The starting design was a nanobody that rested all three of its CDR loops on a mostly helical face of its target, an Apea-like HEPN domain-containing protein from Bacteroides.

Target: MCNTMQWINRKFSANLTAEAYNILADFLLLWNLFEDRLFENNFTIEKAEHYVNDYIGRFNPDVCNRVFKYFKKRYTDIELGTVSYPLLFEKLNFRANDRKGFVQNMLATESPSLGNKILASIIIIFRYRNNLFHGLKDVTQINDQQSNFVTANKMLRMFIETNIP

Starting nanobody: EVQLVESGGGTVQPGGSLRLSCEVSGTFFVILEAGWDRQAPGKQRELVATIRDTGKTKYADSVKGRFAISRDKDKNTVYLEMNNLKPEDTAVYYCDVEWANYVTGLWATSWGQGTQVTVSS

Backbone model:
């Protein structure tokens, strides 16, 4: 009997690992729970901003700081005190209303507030979800994205935990 | 938890080359960032090179153009190619790895026990 990962690999001549497959499956489930439980299946950046402001005391700062540091390292280059944004940042495919400038500014800021770190991070994760579901990311080539989705999953779990009584 | 096994150290004459390896093993983990530090006798530990999950590298000024860091994602192994070695490169070299367990969500940094590199005539 052929499991889904094996079927995908054979059908599309892909090389998904069990690690990448499981990490991506977790992301899909965690995004679904996150959006359902916190945002009534209608995530918006504005709703996320209000949620973070209202529940800031429930967030674990150590987790939030580590997630933000991961994205800062991934999406900025610092050379001679100058911050630039590598092509990986453009692959997030920000739309006009996705607050690209806010995310760029927070990634370049030396010490953003905790709330701004959280908001910038969840906006990036929202871009991961949109790119995956809107055909801008090929699921058969996800092996090199494991760190992105491990990081996203850590943040999504924490968001969900803030909403548990 | 992950385990790191360093190898490839040894004694070489000035101008020689060595390749250090750091094999990372364990269950349910991904590597977020890896690197090499070194510590010469009586000196502070210093960063030598890092490689991000994107493949982007950084080097200490003292080794730029002579050392190259790389990784083999299929083998979970991090390499440091050291060329044109100088006596001042003599040190214990440590592999360090920032990793995450994707089942438990644990994030940690691990480092090896070190491998000796000696450059002498």
């Amino acid at each position: 009997m052929c499991n889904t990962m094996q079927w995908i690999n054979r059908k599309f001549s892909a090389n998904l690992t069990a690690e990448a497959y499981n990490i991506l499956a977790d992301f899909l489930l965690l995004w679904n729970l996150f959006e359902d439980r916190l945002f009534e299946n209608n995530f918006t950046i504005e709703k996320a901003e209000h949620y973070v402001n209202d529940y800031i005391g429930r967030f674990n700062p150590d987790v939030c700081n580590r997630v933000f540091k991961y994205f800062k390292k991934r999406y900025t280059d610092i050379e001679l005190g100058t911050v630039s944004y590598p092509l990986l940042f453009e692959k997030l495919n920000f739309r006009a209303n996705d607050r690209k400038g806010f995310v760029q500014n927070m990634l370049a800021t030396e010490s953003p507030s905790l709330g701004n770190k959280i908001l910038a991070s969840i906006i990036i994760i929202f871009r991961y979800r949109n790119n995956l579901f809107h055909g801008l990311k090929d699921v058969t080539q996800i092996n090199d994205q494991q760190s992105n989705f491990v990081t996203a999953n850590k943040m999504l779990r924490m968001f969900i935990e803030t909403n548990i009584p | 938890e992950v385990q790191l096994v360093e190898s490839g150290g040894g004694t070489v004459q000035p101008g020689g080359s060595l390749r250090l390896s750091c094999e990372v093993s364990g269950t349910f983990f991904v590597i977020l960032e890896a690197g090499w530090d070194r510590q010469a006798p009586g000196k502070q530990r210093e960063l030598v090179a890092t490689i991000r999950d994107t493949g982007k590298t950084k080097y200490a000024d003292s080794v730029k153009g002579r050392f190259a860091i790389s990784r083999d994602k299929d083998k979970n192994t991090v390499y440091l190619e050291m060329n044109n070695l100088k006596p001042e490169d003599t040190a214990v070299y440590y592999c360090d790895v920032e990793w995450a367990n994707y089942v438990t969500g644990l994030w940690a940094t691990s480092w090896g026990q070190g491998t000796q590199v000696t450059v002498s005539s």

Residues are numbered sequentially along each chain, without an antibody numbering scheme. Every structure and change in binding described here was computed, and none was measured.

CDR1 lay against the target's Q146, S147 and V150, with its E33 forming a salt bridge to the target's K73. CDR2 met the target's Y70, K73, R74, D77 and L88. In CDR3, Y102 packed on the target's E19 and I23, and W107 on its R66, V67 and T151. All mutations below are in the nanobody.

## Mutant 1: F29Y and W107Y

As far as binding the target goes, F29Y with W107Y was predicted to be highly detrimental. F29 in CDR1 had no steady contact, whereas W107 both packed against the target and hydrogen-bonded to its R66 through the backbone. The mutant could not be placed reliably. Shrinking the tryptophan ring is the likelier cause, though it was not tested alone.

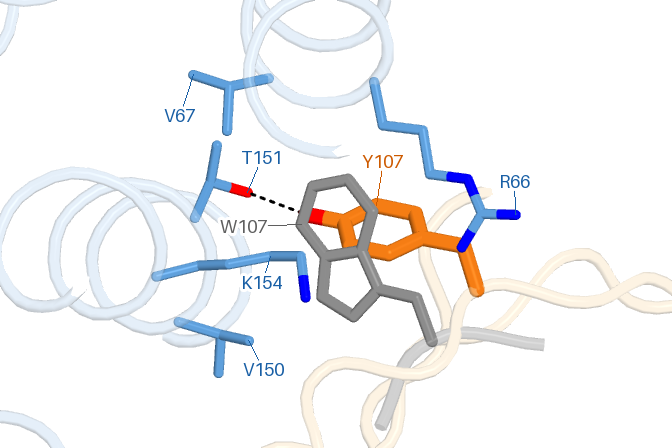
W107Y beside the target's R66, V67, T151 and K154, with the old side chain gray, the new one orange and target residues blue. The close-ups each come from a single predicted structure, whose polar contacts are dashed; the text counts only contacts that most of the models share.

## Mutant 2: K56R and G105N

For binding to the target, K56R with G105N was predicted to be inconsequential. In CDR2, R56 traded lysine's salt bridge with the target's D77 for hydrogen bonds to the backbone of its K73 and R74. In CDR3, N105 kept glycine's backbone hydrogen bond to the target's K154 and added packing on K154 and R157. Gains and losses may have cancelled, and the starting design stayed.

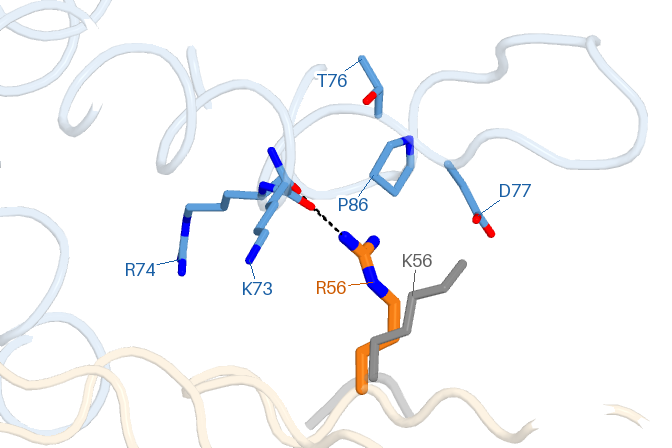
K56R near the target's K73, R74, T76 and D77.

## Mutant 3: L32D and V103D

When it came to L32D with V103D, predicted binding got much worse. L32 in CDR1 had packed on the target's S147, while V103 in CDR3 only grazed its R157. No dependable pose emerged. Burying a charged aspartate where leucine had packed could be costly, but either mutation may have contributed.

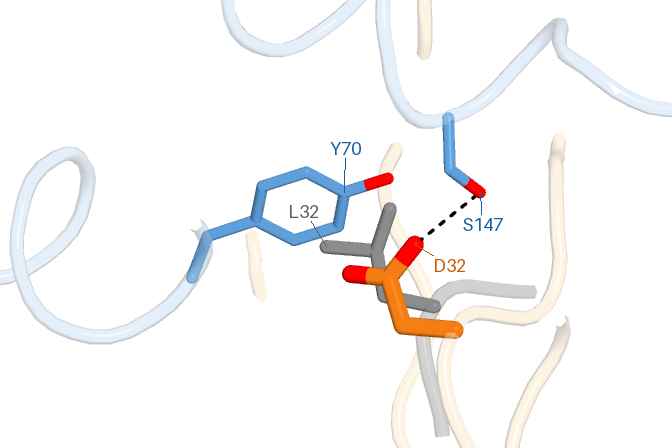
L32D with the target's Y70 and S147.

## Mutant 4: L32M and D53T

Predicted binding after L32M and D53T improved. The longer, flexible methionine kept leucine's contact with the target's S147 and also reached Y70 and V150. In CDR2, D53 had hydrogen-bonded to the target's Y70 and S147 and formed a salt bridge with R74, whereas T53 simply packed on S147. W107 also slipped off the target's V67.

Wider nonpolar packing, or no longer burying a charge, may have outweighed these losses. Both mutations were carried forward.

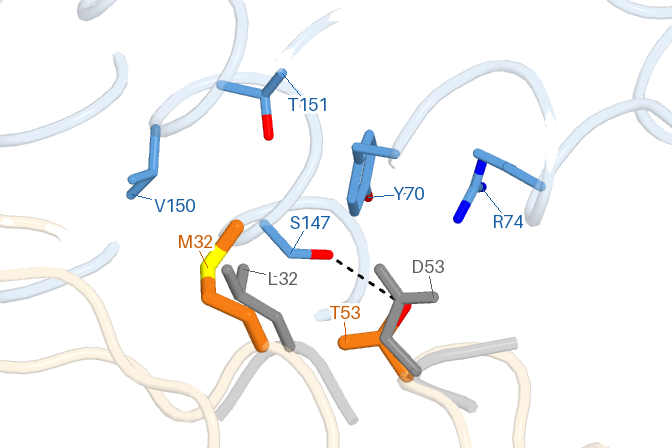
L32M and D53T among the target's Y70, R74, S147 and V150.

## Mutant 5: Y102I and W107I

As far as binding goes, Y102I with W107I was expected to be very damaging. These CDR3 aromatics had covered separate patches of the target, Y102 on E19 and I23, and W107 now on R66, T151 and K154. With isoleucines, the complex had no trustworthy arrangement. Hydrophobicity alone apparently could not replace a broad ring at one or both sites.

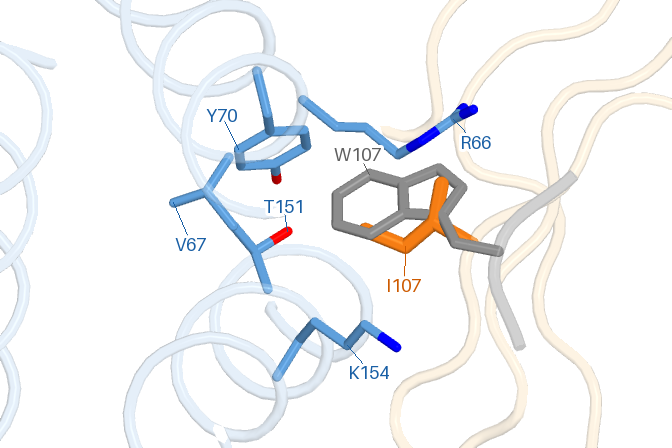
W107I, laid onto the earlier design's pose, with the target's R66, Y70, T151 and K154.

## Mutant 6: G105L

For binding to the target, G105L was predicted to be beneficial. Leucine retained the backbone hydrogen bond to the target's K154 and packed on N153, K154 and R157. Next door, the binder's T104 gained a backbone hydrogen bond to R157, although M32 lost touch with the target's V150.

Lysine and arginine have long hydrocarbon stems beneath their charged tips, which probably explains why leucine suited this polar-looking patch. It joined the best design so far.

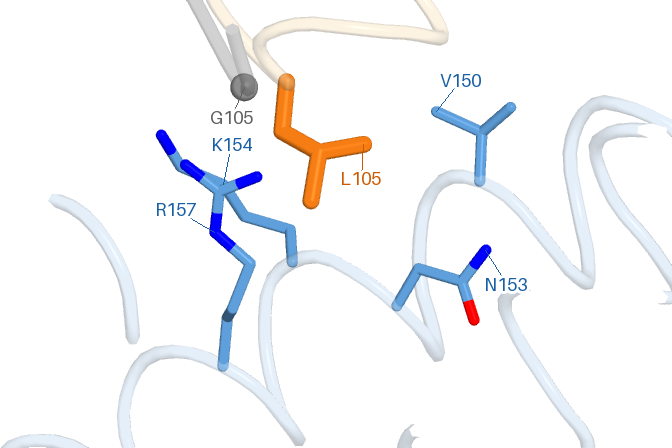
G105L against the target's N153, K154 and R157.

## Mutant 7: K56R and T109D

When it came to K56R with T109D, modelled binding got better. This time R56 kept the salt bridge to the target's D77 and packed against it too. In CDR3, T109 had made no steady contact, but D109 formed a salt bridge with the target's R66. W107 also gained packing on the target's Y70.

The new charge pair is an appealing explanation, but R56 also sat differently than in mutant 2, so the credit cannot be divided. Both were kept.

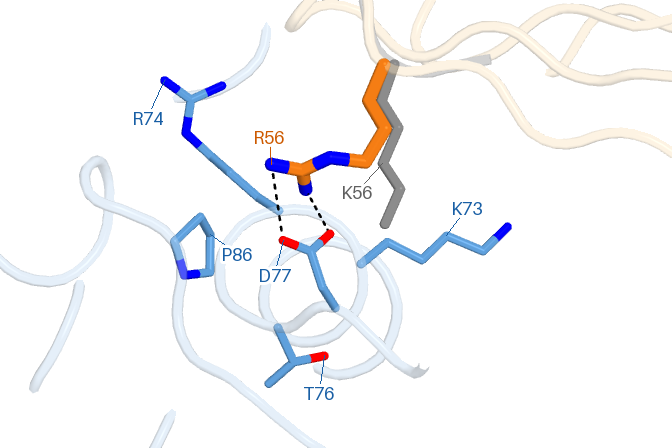
K56R beside the target's K73, R74, T76 and D77.

## Mutant 8: T54I and V103Y

Predicted binding after T54I and V103Y remained comparable. In CDR2, isoleucine packed on the target's L88 just as threonine had. Y103 hydrogen-bonded to the target's N22, where valine had only brushed R157. Elsewhere, the binder's T53 regained packing on the target's S147, and its K58 paired with the target's D77. The extra contacts brought no clear benefit, and neither mutation was kept.

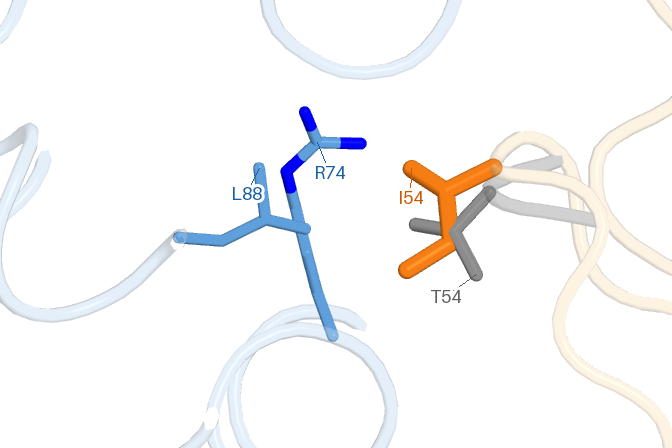
T54I near the target's R74 and L88.

## Mutant 9: F29L and L106E

As far as binding the target goes, F29L with L106E was computed to be beneficial. Neither position, in CDR1 and CDR3 respectively, had a steady target contact before or after. The only gain was T53 packing on the target's S147, which mutant 8 had also shown, so the contacts do not explain the result. Both mutations went forward.

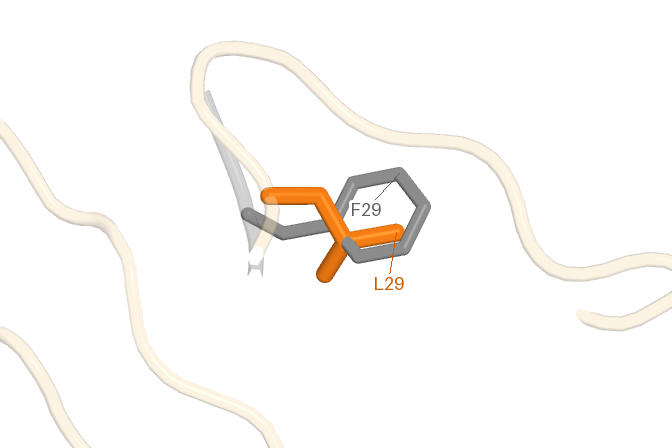
F29L, with no target residue close enough to be drawn.

## Mutant 10: R52Q and T54D

For binding to the target, R52Q with T54D was predicted to be helpful. In CDR2, Q52 preserved arginine's hydrogen bond to the backbone of the target's K73 but gave up packing on that residue, which the binder's E33 picked up. D54 still touched the target's L88 but lost threonine's packing on R74.

Together the mutations made the loop more negative beside the target's positive K73 and R74, a plausible advantage even without a new salt bridge. This became the best design so far.

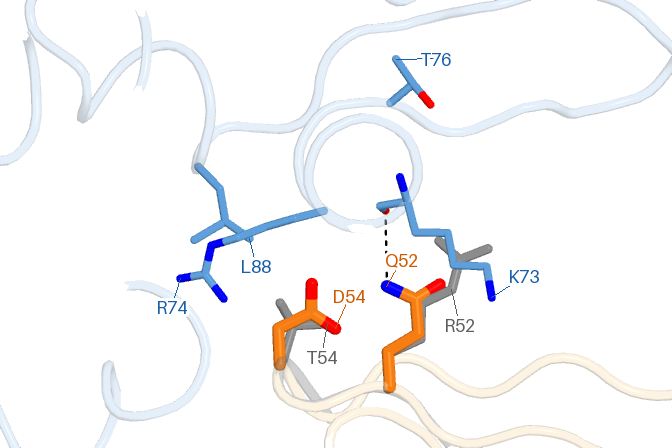
R52Q and T54D with the target's K73, R74, T76 and L88.

## Mutant 11: T104I and L105Q

When it came to T104I with L105Q, predicted binding got worse. I104 lost threonine's backbone hydrogen bond to the target's R157 and hardly reached it. Q105 held the backbone bond to the target's K154 and still packed on R157, but no longer on N153 or K154. This stretch of CDR3 seemed to have loosened its grip on the helix.

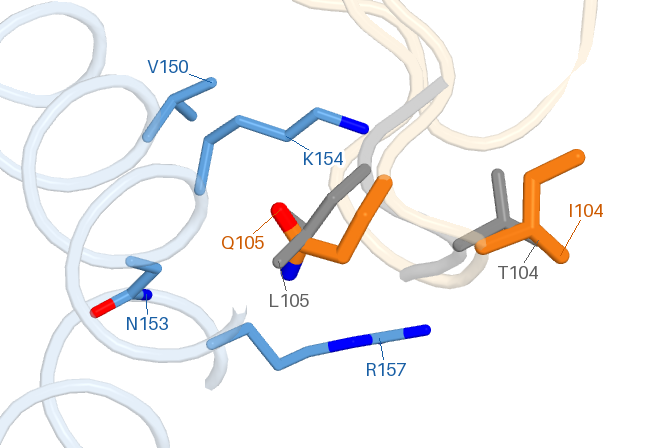
T104I and L105Q near the target's N153, K154 and R157.

## Mutant 12: A108E

Modelled binding after A108E remained about the same. Alanine at this CDR3 position only skimmed the target's R66, and glutamate did likewise, forming no salt bridge. An opposite charge in the neighborhood was evidently not enough, and alanine stayed.

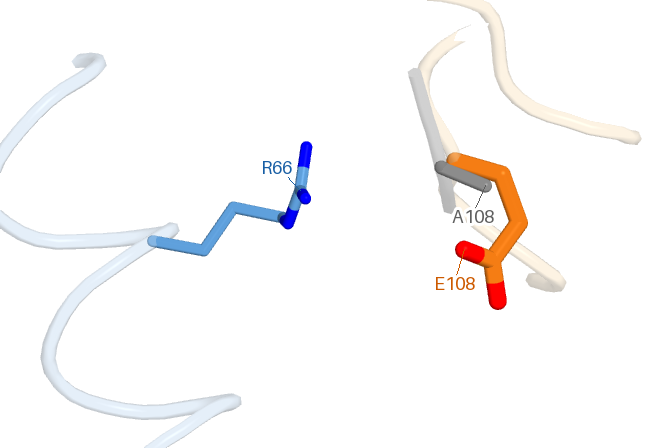
A108E near the target's R66.

## Mutant 13: M32V and E33W

As far as binding goes, M32V with E33W was predicted to be detrimental. Methionine had spanned the target's Y70, S147 and V150, while the shorter valine reached only Y70. W33 still packed on the target's K73 but could not supply glutamate's salt bridge. CDR1 lost both reach and charge pairing, and either could account for the decline.

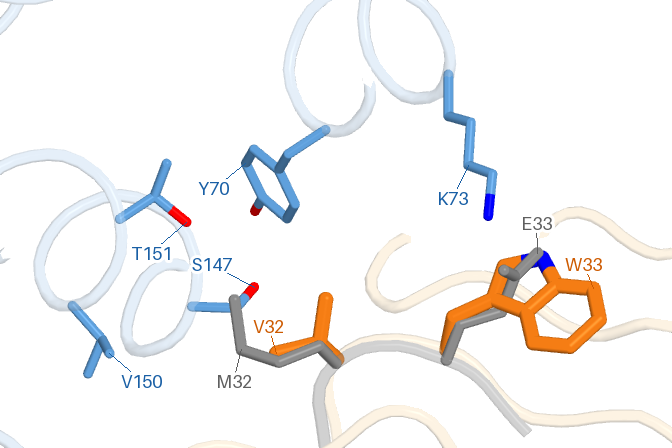
M32V and E33W with the target's Y70, K73, S147 and V150.

## Mutant 14: R56L and L105I

For binding to the target, R56L with L105I was predicted to be very harmful. R56 had been hydrogen-bonding to the backbone of the target's K73, R74 and T76 and pairing with D77. Leucine could do neither and packed on L88 instead. I105 kept most of leucine's contacts but missed the target's N153.

The binder's Q52 and D54 found new interactions with the target's R74, and D54 with D144, but Q52 lost its bond to K73, and V30 and T53 their packing on S147. Removing arginine's polar network was probably the larger problem.

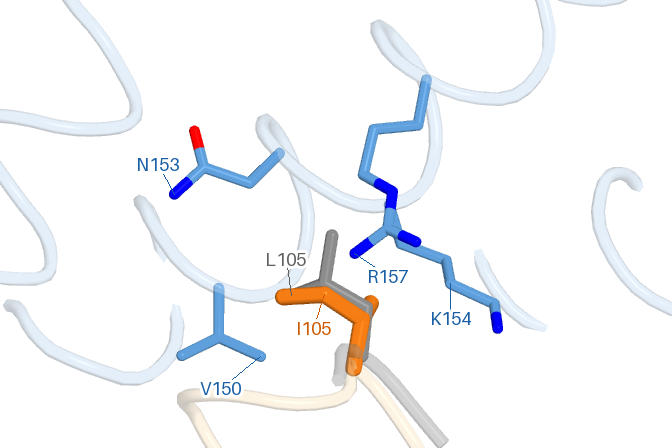
L105I beside the target's N153, K154 and R157.

## Mutant 15: D54L and L105N

When it came to D54L with L105N, computed binding got worse. L54 touched the target's L88 as aspartate had, but without the negative charge. N105 kept its hold on the target's K154 and R157, even adding a hydrogen bond to R157, yet missed N153. The binder's Q52 and T104 also lost their hydrogen bonds to the target's K73 and R157. As in mutant 2, asparagine showed no sign of matching leucine, though it was never tested alone.

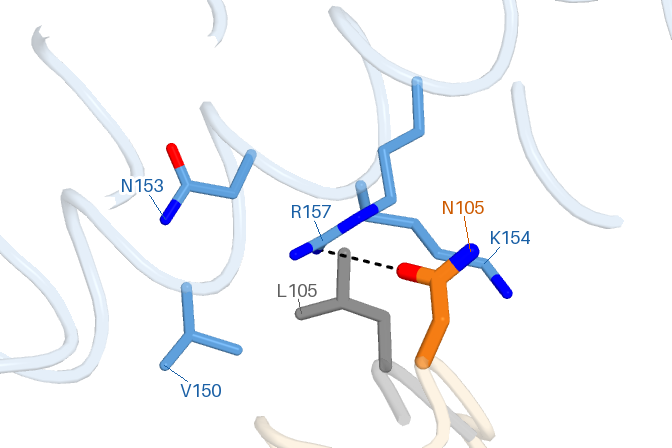
L105N with the target's N153, K154 and R157.

## Mutant 16: V30M and D109W

Predicted binding after V30M and D109W deteriorated sharply. In CDR1, M30 extended valine's packing on the target's S147 to Q146 and V150. W109, however, scarcely touched the target's R66, where aspartate had formed a salt bridge. Losing that pair is the more obvious cause, although the larger methionine may also have fitted poorly.

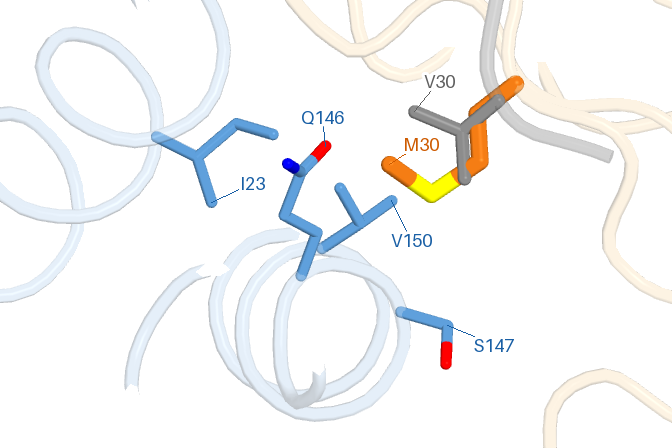
V30M near the target's Q146, S147 and V150.

## What this target wants

The best design overall was mutant 10, carrying F29L, L32M, R52Q, D53T, T54D, K56R, G105L, L106E and T109D. It had a confidently modelled interface and was predicted to bind far better than the start.

Final nanobody: EVQLVESGGGTVQPGGSLRLSCEVSGTFLVIMEAGWDRQAPGKQRELVATIQTDGRTKYADSVKGRFAISRDKDKNTVYLEMNNLKPEDTAVYYCDVEWANYVTLEWADSWGQGTQVTVSS

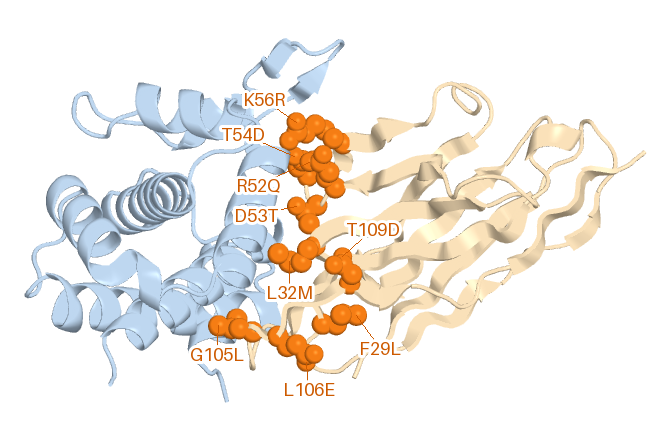
The final complex, with the target pale blue, the nanobody pale orange and side chains that differ from the start as orange spheres.

The predictions favor nonpolar side chains shaped to the target's helices: leucine at 105 against N153, K154 and R157, methionine at 32 across Y70, S147 and V150, and the aromatics W107 and Y102 on the patches around R66 and I23. Only leucine's benefit was isolated, so the other preferences are inferences from paired mutations.

Around that packing, they favor well-placed charges. The binder's E33 paired with the target's K73, its D109 and E98 with R66, and its R56 with D77 and the nearby backbone. The rest of CDR2 did best with Q52, T53 and D54, a polar set with no positive charge facing the target's K73 and R74.

The predictions argue against shrinking the CDR3 aromatics, putting a short or charged residue at 32, or swapping salt-bridging residues for hydrophobic ones. Nor did they reward extra contacts or nearby charges as such, since changes at 103 and 108 brought no evident gain.